# Interface mutations in a minibinder against a DUF2947 family protein

The starting design is a helical minibinder of 90 residues, set against a DUF2947 family protein from Gammaproteobacteria. All structures and binding effects described here are computed, not measured.

Target sequence: MQTTSIDKFPLKWRWTEEEYRLLSPKELAQITPLSMESAKEVWEISLTFPSDKNDFSPSNELFKEITSIEANDENEVKEWLSNKLPKCDIIVSWQPDTAVLTNTDLFIQYWDDFCYGASDDVSVWPKDKSWVLHYWHEEVFWYGKSASV

Starting design: GKKKEKKAAKAKELIERFEEIIYEDEGEFDELQLMRYEQMLIIAERFLDAIKRGKLTSKMKLGFKGDAKSFSETLEEVEKVFKELAKEFQ

Computed backbone of the complex, before any changes:
Amino acid sequence: MQTTSIDKFPLKWRWTEEEYRLLSPKELAQITPLSMESAKEVWEISLTFPSDKNDFSPSNELFKEITSIEANDENEVKEWLSNKLPKCDIIVSWQPDTAVLTNTDLFIQYWDDFCYGASDDVSVWPKDKSWVLHYWHEEVFWYGKSASV
Amino acid sequence: GKKKEKKAAKAKELIERFEEIIYEDEGEFDELQLMRYEQMLIIAERFLDAIKRGKLTSKMKLGFKGDAKSFSETLEEVEKVFKELAKEFQ
């Protein structure tokens, strides 16, 4: 998995500008963009995760214990994510050319700077694929555990 | 009301102009640029649908800052209109 500089990342403005979110240097250093080639590879993997229901829910063939929350309240979402997500490194994928490595602690703290309503369908998962978290542009988070665990 | 409907109609007009520019100038863009611009169009249409449904939230932000030279003026206009509409529904 090849990485690149945050300076070349198309979405860095989300975390480097006061109008959006100005992360500290320590926080920004926890976001490691993937190269375009690697971003496309993880995006293609993410295409296998959704069900056929056209609501960005995880597939029942790959995942079990699928739950969701309407992403309306920042603190309720943080609590829900904290209860679902283990502390680990994660892949966050938006588009064929945009993906980053980060960790669940940073994602939970700033989830509404990673996931924009109306704009984003976001796939989030650990390297071992033991679970998936989807943010659907209709402002719903979906969570599912791998069916093989 | 009437003011929001007028701004929504203007946003739709700008989206249609953006779509026209993408496909008229398609030969100037590489494959990655085309994918980015098509995704920007999809996002803009989702944003307009949310505005029309009266379902704007503080989490609805345009997820792009495209800076293709041939589209920068149109994209800035679309972003500006959508930001103004978002404020009116807050």

Helix 2 supplies much of the interface. At one end, binder L32, M35, R36 and Q39 meet target M36, Q95, P96 and D97. Further along, binder I43 rests on target S119, while binder R46 and R53 form salt bridges with target D121 and E138. Helix 3 runs beside the target loop from Y116 to S119 and reaches target W13 and E17. In helix 4, binder K83 pairs with target E19. This design is the first reference, and mutations always refer to the binder.

## Charged and polar positions

The R53N+T57R+K61M change is predicted to decrease affinity sharply. In the reference, R53 pairs with target E138, loop residue T57 grazes target E139, and K61 lies against target Y116. The variant has no reliable pose. Losing the salt bridge may contribute, but the mutations cannot be judged separately.

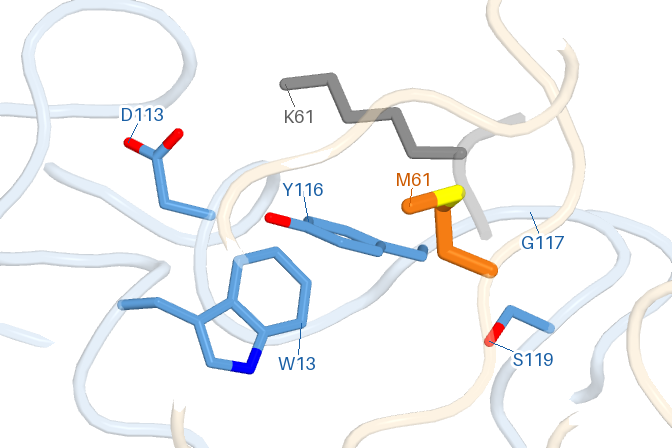
K61M is overlaid on the reference pose near target Y116 and G117, with the old side chain gray, the new one orange and target residues blue. Here and below, any dashes link polar atoms that lie close in one sampled model; the discussion ignores those that don't recur across predictions.

R46E+K61E+G63E gives a large predicted impairment, again without a dependable pose. In the reference, R46 pairs with target D121, K61 contacts target Y116, and the G63 backbone hydrogen-bonds to target S119. The added glutamates plausibly repel this aspartate-rich stretch of the target.

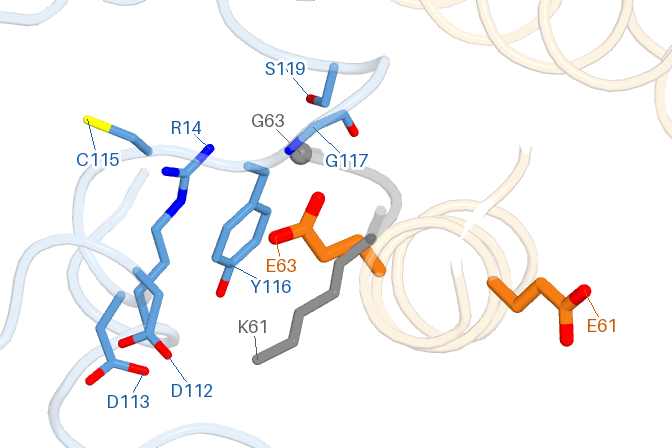
K61E and G63E are overlaid on the reference pose near target D112, D113, Y116 and S119.

Given R36E+Q39I+K83N, binding is expected to be greatly diminished, and the binder cannot be placed with confidence. The mutations remove the positive charges that pair with target D97 and E19, along with the amide that hydrogen-bonds to target Q95. Any of these losses could matter.

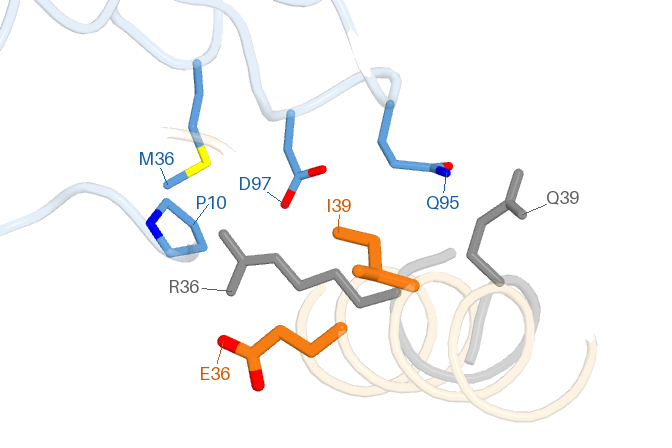
R36E and Q39I are overlaid on the reference pose near target Q95 and D97.

D25N alone is predicted to lower affinity severely and yields no reliable pose. D25 lies in helix 1 without a persistent target contact, so the contacts do not explain this result.

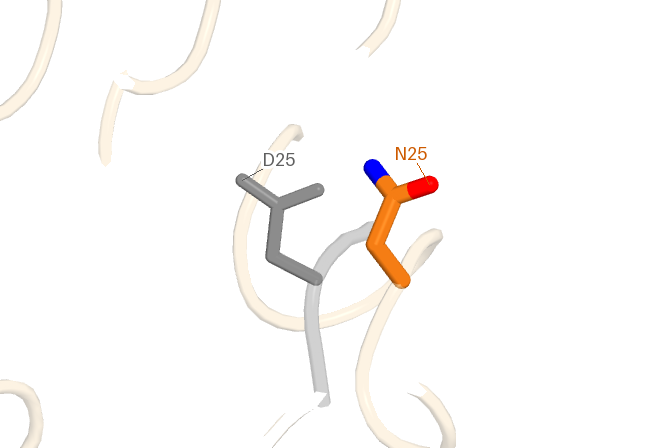
D25N is overlaid on the reference pose, with no target residue close enough to draw.

## The surfaces around target A118 and P96

F47M brings a large predicted improvement and becomes the reference. Both side chains only brush target A118 from helix 2, but the pose shifts. Binder R46 gains a hydrogen bond to the backbone of target A118, and binder K59 gains one to the backbone of target D112, plus a salt bridge with target D113. Binder K61, G63 and K65 lose their contacts with target Y116, S119 and W13, respectively. The flexible methionine may let the helices settle more favorably.

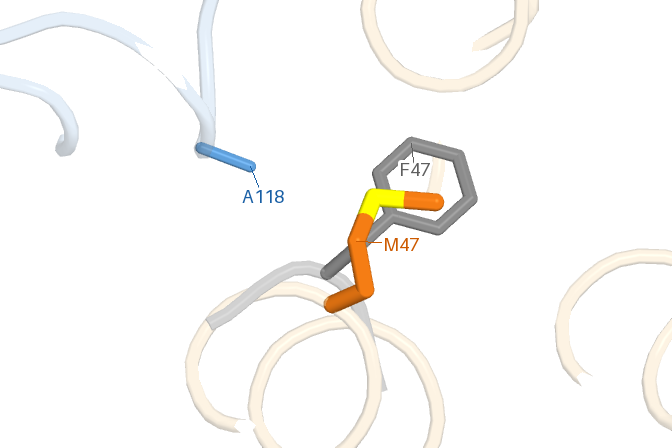
F47M is shown beside target A118.

With R46E, expected binding is far weaker, and no dependable pose emerges. In the reference, R46 packs against target A118 and H137, hydrogen-bonds to both, and pairs with target D121. Glutamate cannot donate such hydrogen bonds and probably repels the aspartate.

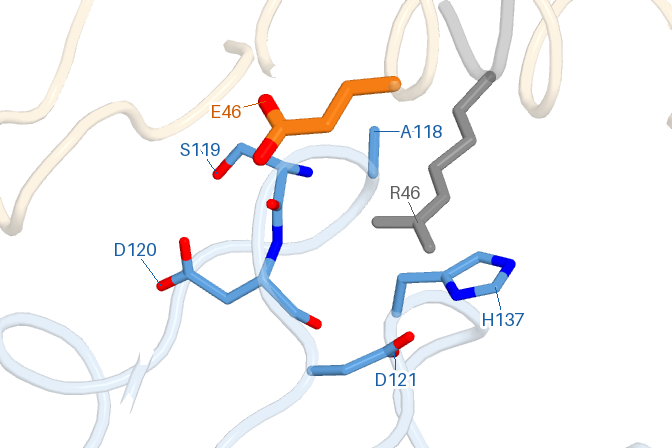
R46E is overlaid on the reference pose near target A118, D121 and H137.

The L32F+R46M+D67Q change leaves predicted affinity about the same and is not retained. F32 keeps the contact with target M36 but loses target D97. M46 packs against target A118, S119 and H137 without arginine's polar bonds. Q67 rests on target W13, giving up a salt bridge with target R14 but escaping the like charge of target D120. Binder K59 loses its salt bridge, while binder L62, K69 and S70 gain contacts with target Y20, W13 and P10. These gains may offset the losses.

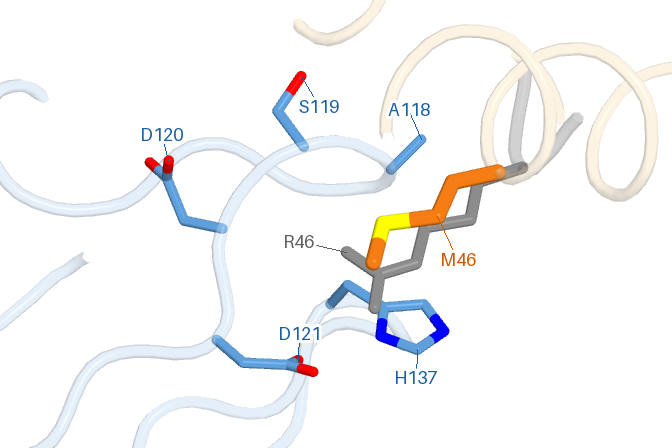
R46M is shown with target A118, S119, D121 and H137.

K3M+M35F+V81Q produces a large predicted impairment. Of these positions, only 35 contacts the target steadily: methionine covers target P96 and D97, whereas phenylalanine keeps only the proline. The pose shifts, and binder K59 loses target D112 and D113, although binder K61, K65 and K83 regain starting contacts. The rigid ring may fit poorly, but effects of K3M or V81Q on the fold cannot be excluded.

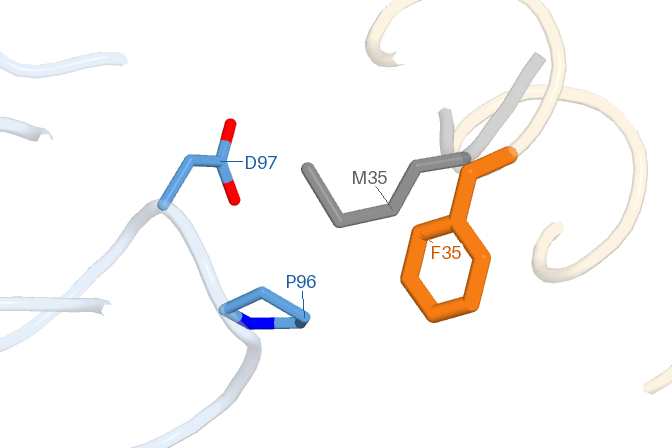
M35F is shown with target P96 and D97.

Given M60W, binding is expected to fall steeply. M60 in helix 3 nestles against target G117, A118 and E139, whereas tryptophan only skims target Y116 in a shifted pose. Binder K59 loses its packing on target D112, and the salt bridges to target E17 and E19 are rearranged or lost. The indole is probably too bulky for this site.

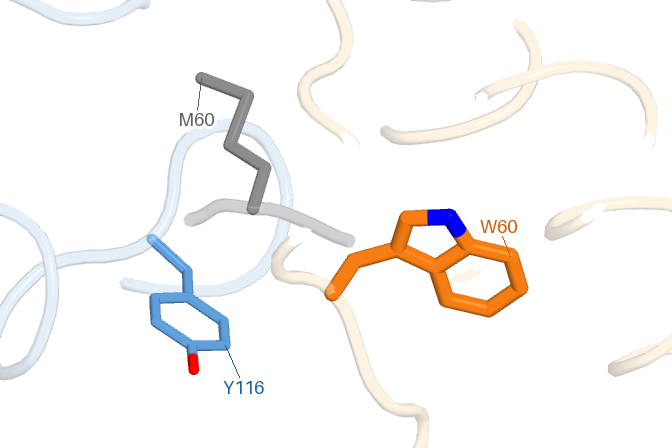
M60W is shown near target Y116, with the reference binder overlaid on the new pose.

The I43Y+R46V+K69A change is predicted to reduce affinity greatly, leaving no credible placement. It puts a large ring where I43 meets target S119 and removes the side chains that pair with target D121 and E17. Crowding and lost charge pairing are both plausible causes.

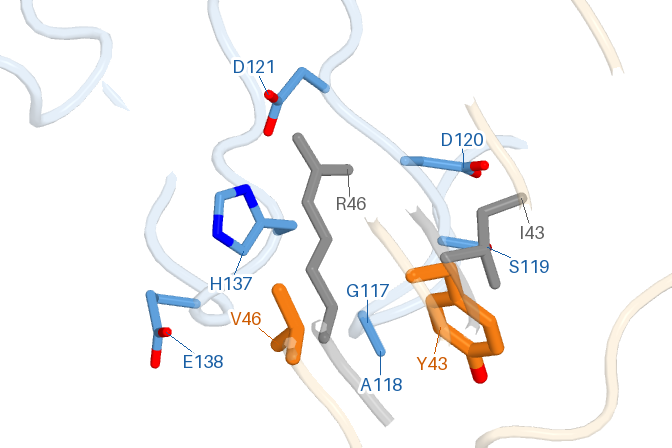
R46V and I43Y are overlaid on the reference pose near target A118, S119, D121 and H137.

## Helix 3 and the following loop

D67N causes a large predicted impairment, with no reliable pose. D67 pairs with target R14 while lying near target D120. The neutral amide should ease repulsion but forfeits the salt bridge. Since Q67 is tolerated alongside other mutations, any need for that bridge appears to depend on context.

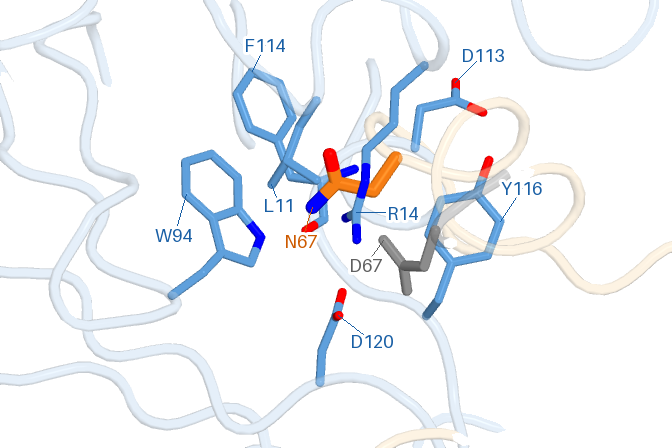
D67N is overlaid on the reference pose near target R14 and D120.

With E73G, expected binding improves, and this variant becomes the reference. Neither residue at this loop position makes a lasting target contact. Elsewhere, binder T57 gains a hydrogen bond to target E139 and the binder L62 backbone gains one to target Y20, while binder K59 loses its bridge to target D113. Glycine may loosen the loop enough for helix 3 to adjust.

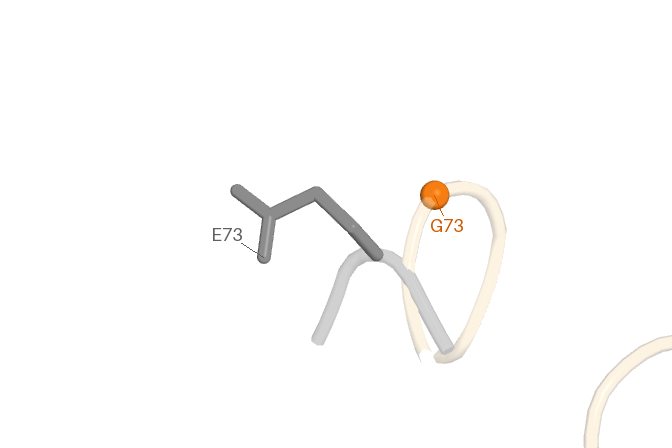
E73G is shown, with no target residue within drawing range.

The G27D+D67N+S70A change is predicted to increase affinity and is carried forward as the reference. Position 27 in helix 1 has no steady target contact, and A70 lightly touches target P10 and W13. In the E73G background, D67 hydrogen-bonds to target S119 instead of pairing with target R14. Asparagine preserves that bond, which may explain why it is now tolerated. Binder R36 and F71 gain packing on target P10, and binder L62 gains target Y116 while losing target E19 and its backbone bond to target Y20. No single mutation can be credited.

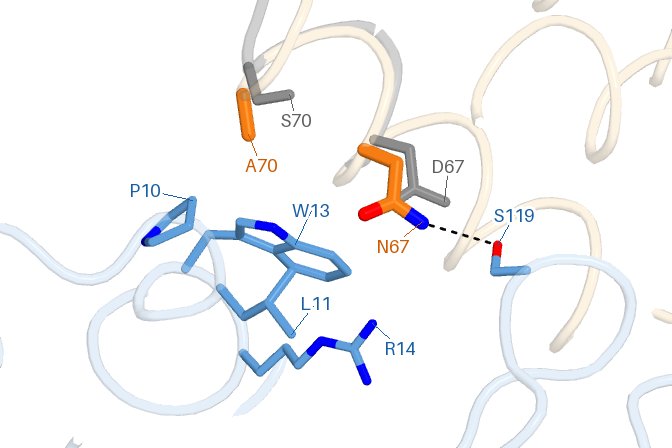
D67N and S70A are shown with target P10, W13, R14 and S119.

N67M is a predicted wash and is not kept. It exchanges the hydrogen bond to target S119 for nonpolar packing on target L11 and W13. Binder L62 recovers its earlier contacts with target E19 and Y20, while binder F71 loses target L11. The trade appears roughly even.

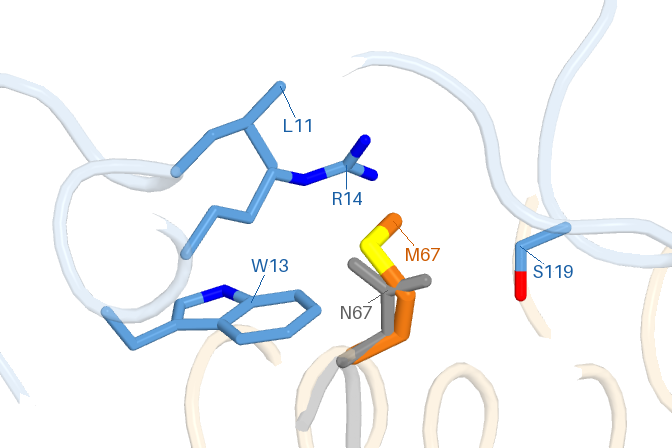
N67M is shown with target L11, W13 and S119.

## The edges near target H137 to E139 and E17 to Y20

Given A50L, binding is expected to be essentially unaltered, so the reference stands. Leucine reaches from helix 2 to target A118, where alanine makes no steady contact. However, binder T57 loses target E139 and binder K59 loses its packing on target D112, which may cancel the benefit.

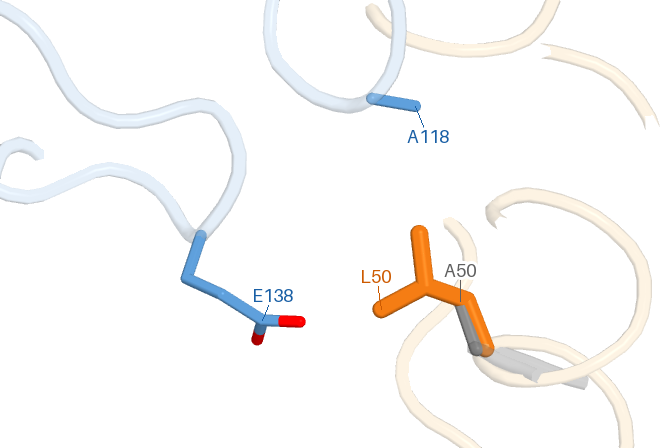
A50L is shown with target A118 and E138.

R46L is predicted to decrease affinity sharply and gives no dependable pose. Leucine can neither pair with target D121 nor hydrogen-bond to the backbone of target A118. Methionine also lacks these bonds, so its earlier tolerance may reflect its unbranched shape or the accompanying mutations.

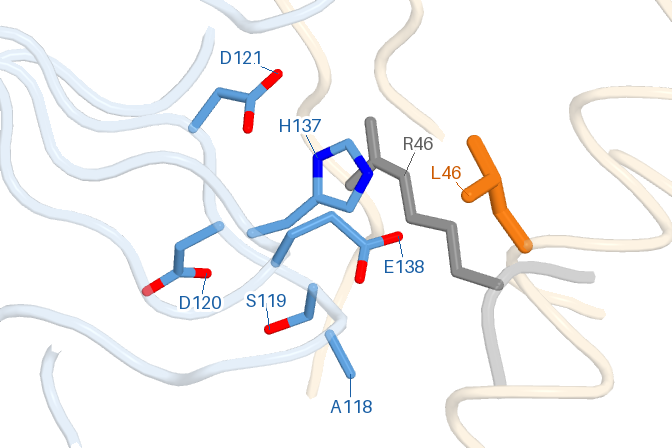
R46L is overlaid on the reference pose near target A118, D121 and H137.

T57N+K65A+K69T has little predicted effect and is not adopted. N57 maintains the hydrogen bond to target E139. The lysines' salt bridges with target E19 and E17 disappear, leaving A65 grazing target Y20 and T69 without a steady partner. New backbone hydrogen bonds from binder L62 and G66 to target Y20 and W13 may compensate.

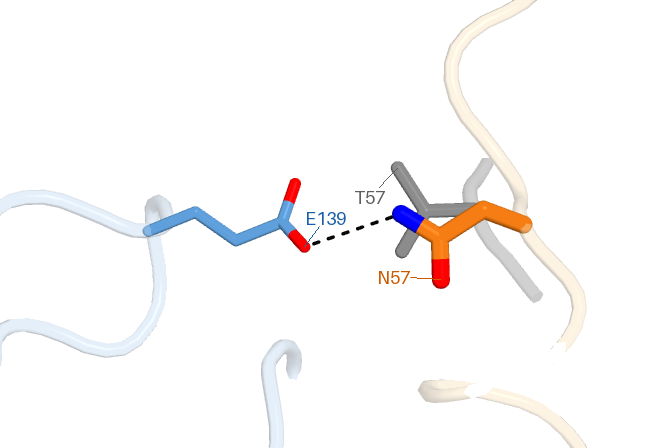
T57N is shown beside target E139.

## The whole interface

The best design is G27D+F47M+D67N+S70A+E73G. Its predicted binding is far better than that of the starting design, and its interface is modelled with confidence.

Final design: GKKKEKKAAKAKELIERFEEIIYEDEDEFDELQLMRYEQMLIIAERMLDAIKRGKLTSKMKLGFKGNAKAFSGTLEEVEKVFKELAKEFQ

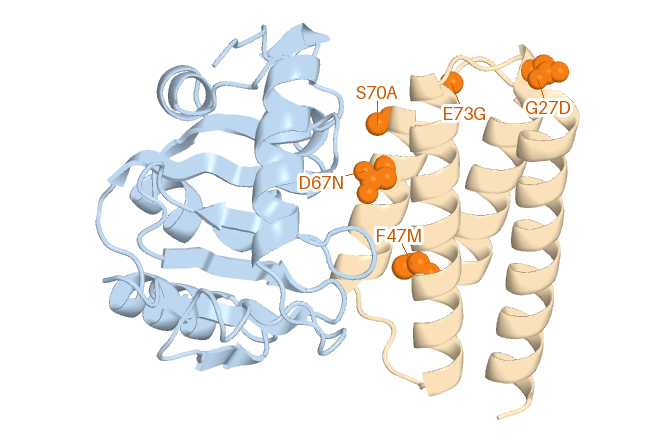
The final complex shows the target in pale blue and the binder in pale orange, with side chains that differ from the start as orange spheres.

The predictions favor a binder whose helices 2 and 3 fit closely around the target loop from Y116 to D121. Arginine at binder position 46 combines packing, a hydrogen bond to the target backbone and a salt bridge with target D121. Flexible methionines are preferred over the aromatic residues tried at 47 and 60. Glycine at 73 also helps, apparently indirectly.

Around this center, the favored design keeps binder L32 and M35 against target M36 and P96, binder R36 and R53 opposite target D97 and E138, and binder K59 against target D112, although none is tested alone. A small polar residue at binder position 57 suits target E139. In the final background, position 67 accepts asparagine or methionine, and the lysines at 65 and 69 appear replaceable.

The predictions disfavor glutamate or leucine at 46, tryptophan at 60, and combinations that place acidic residues opposite the target's aspartates. They also argue for keeping binder D25, despite its lack of a steady contact, and for caution in neutralizing D67 while it pairs with target R14.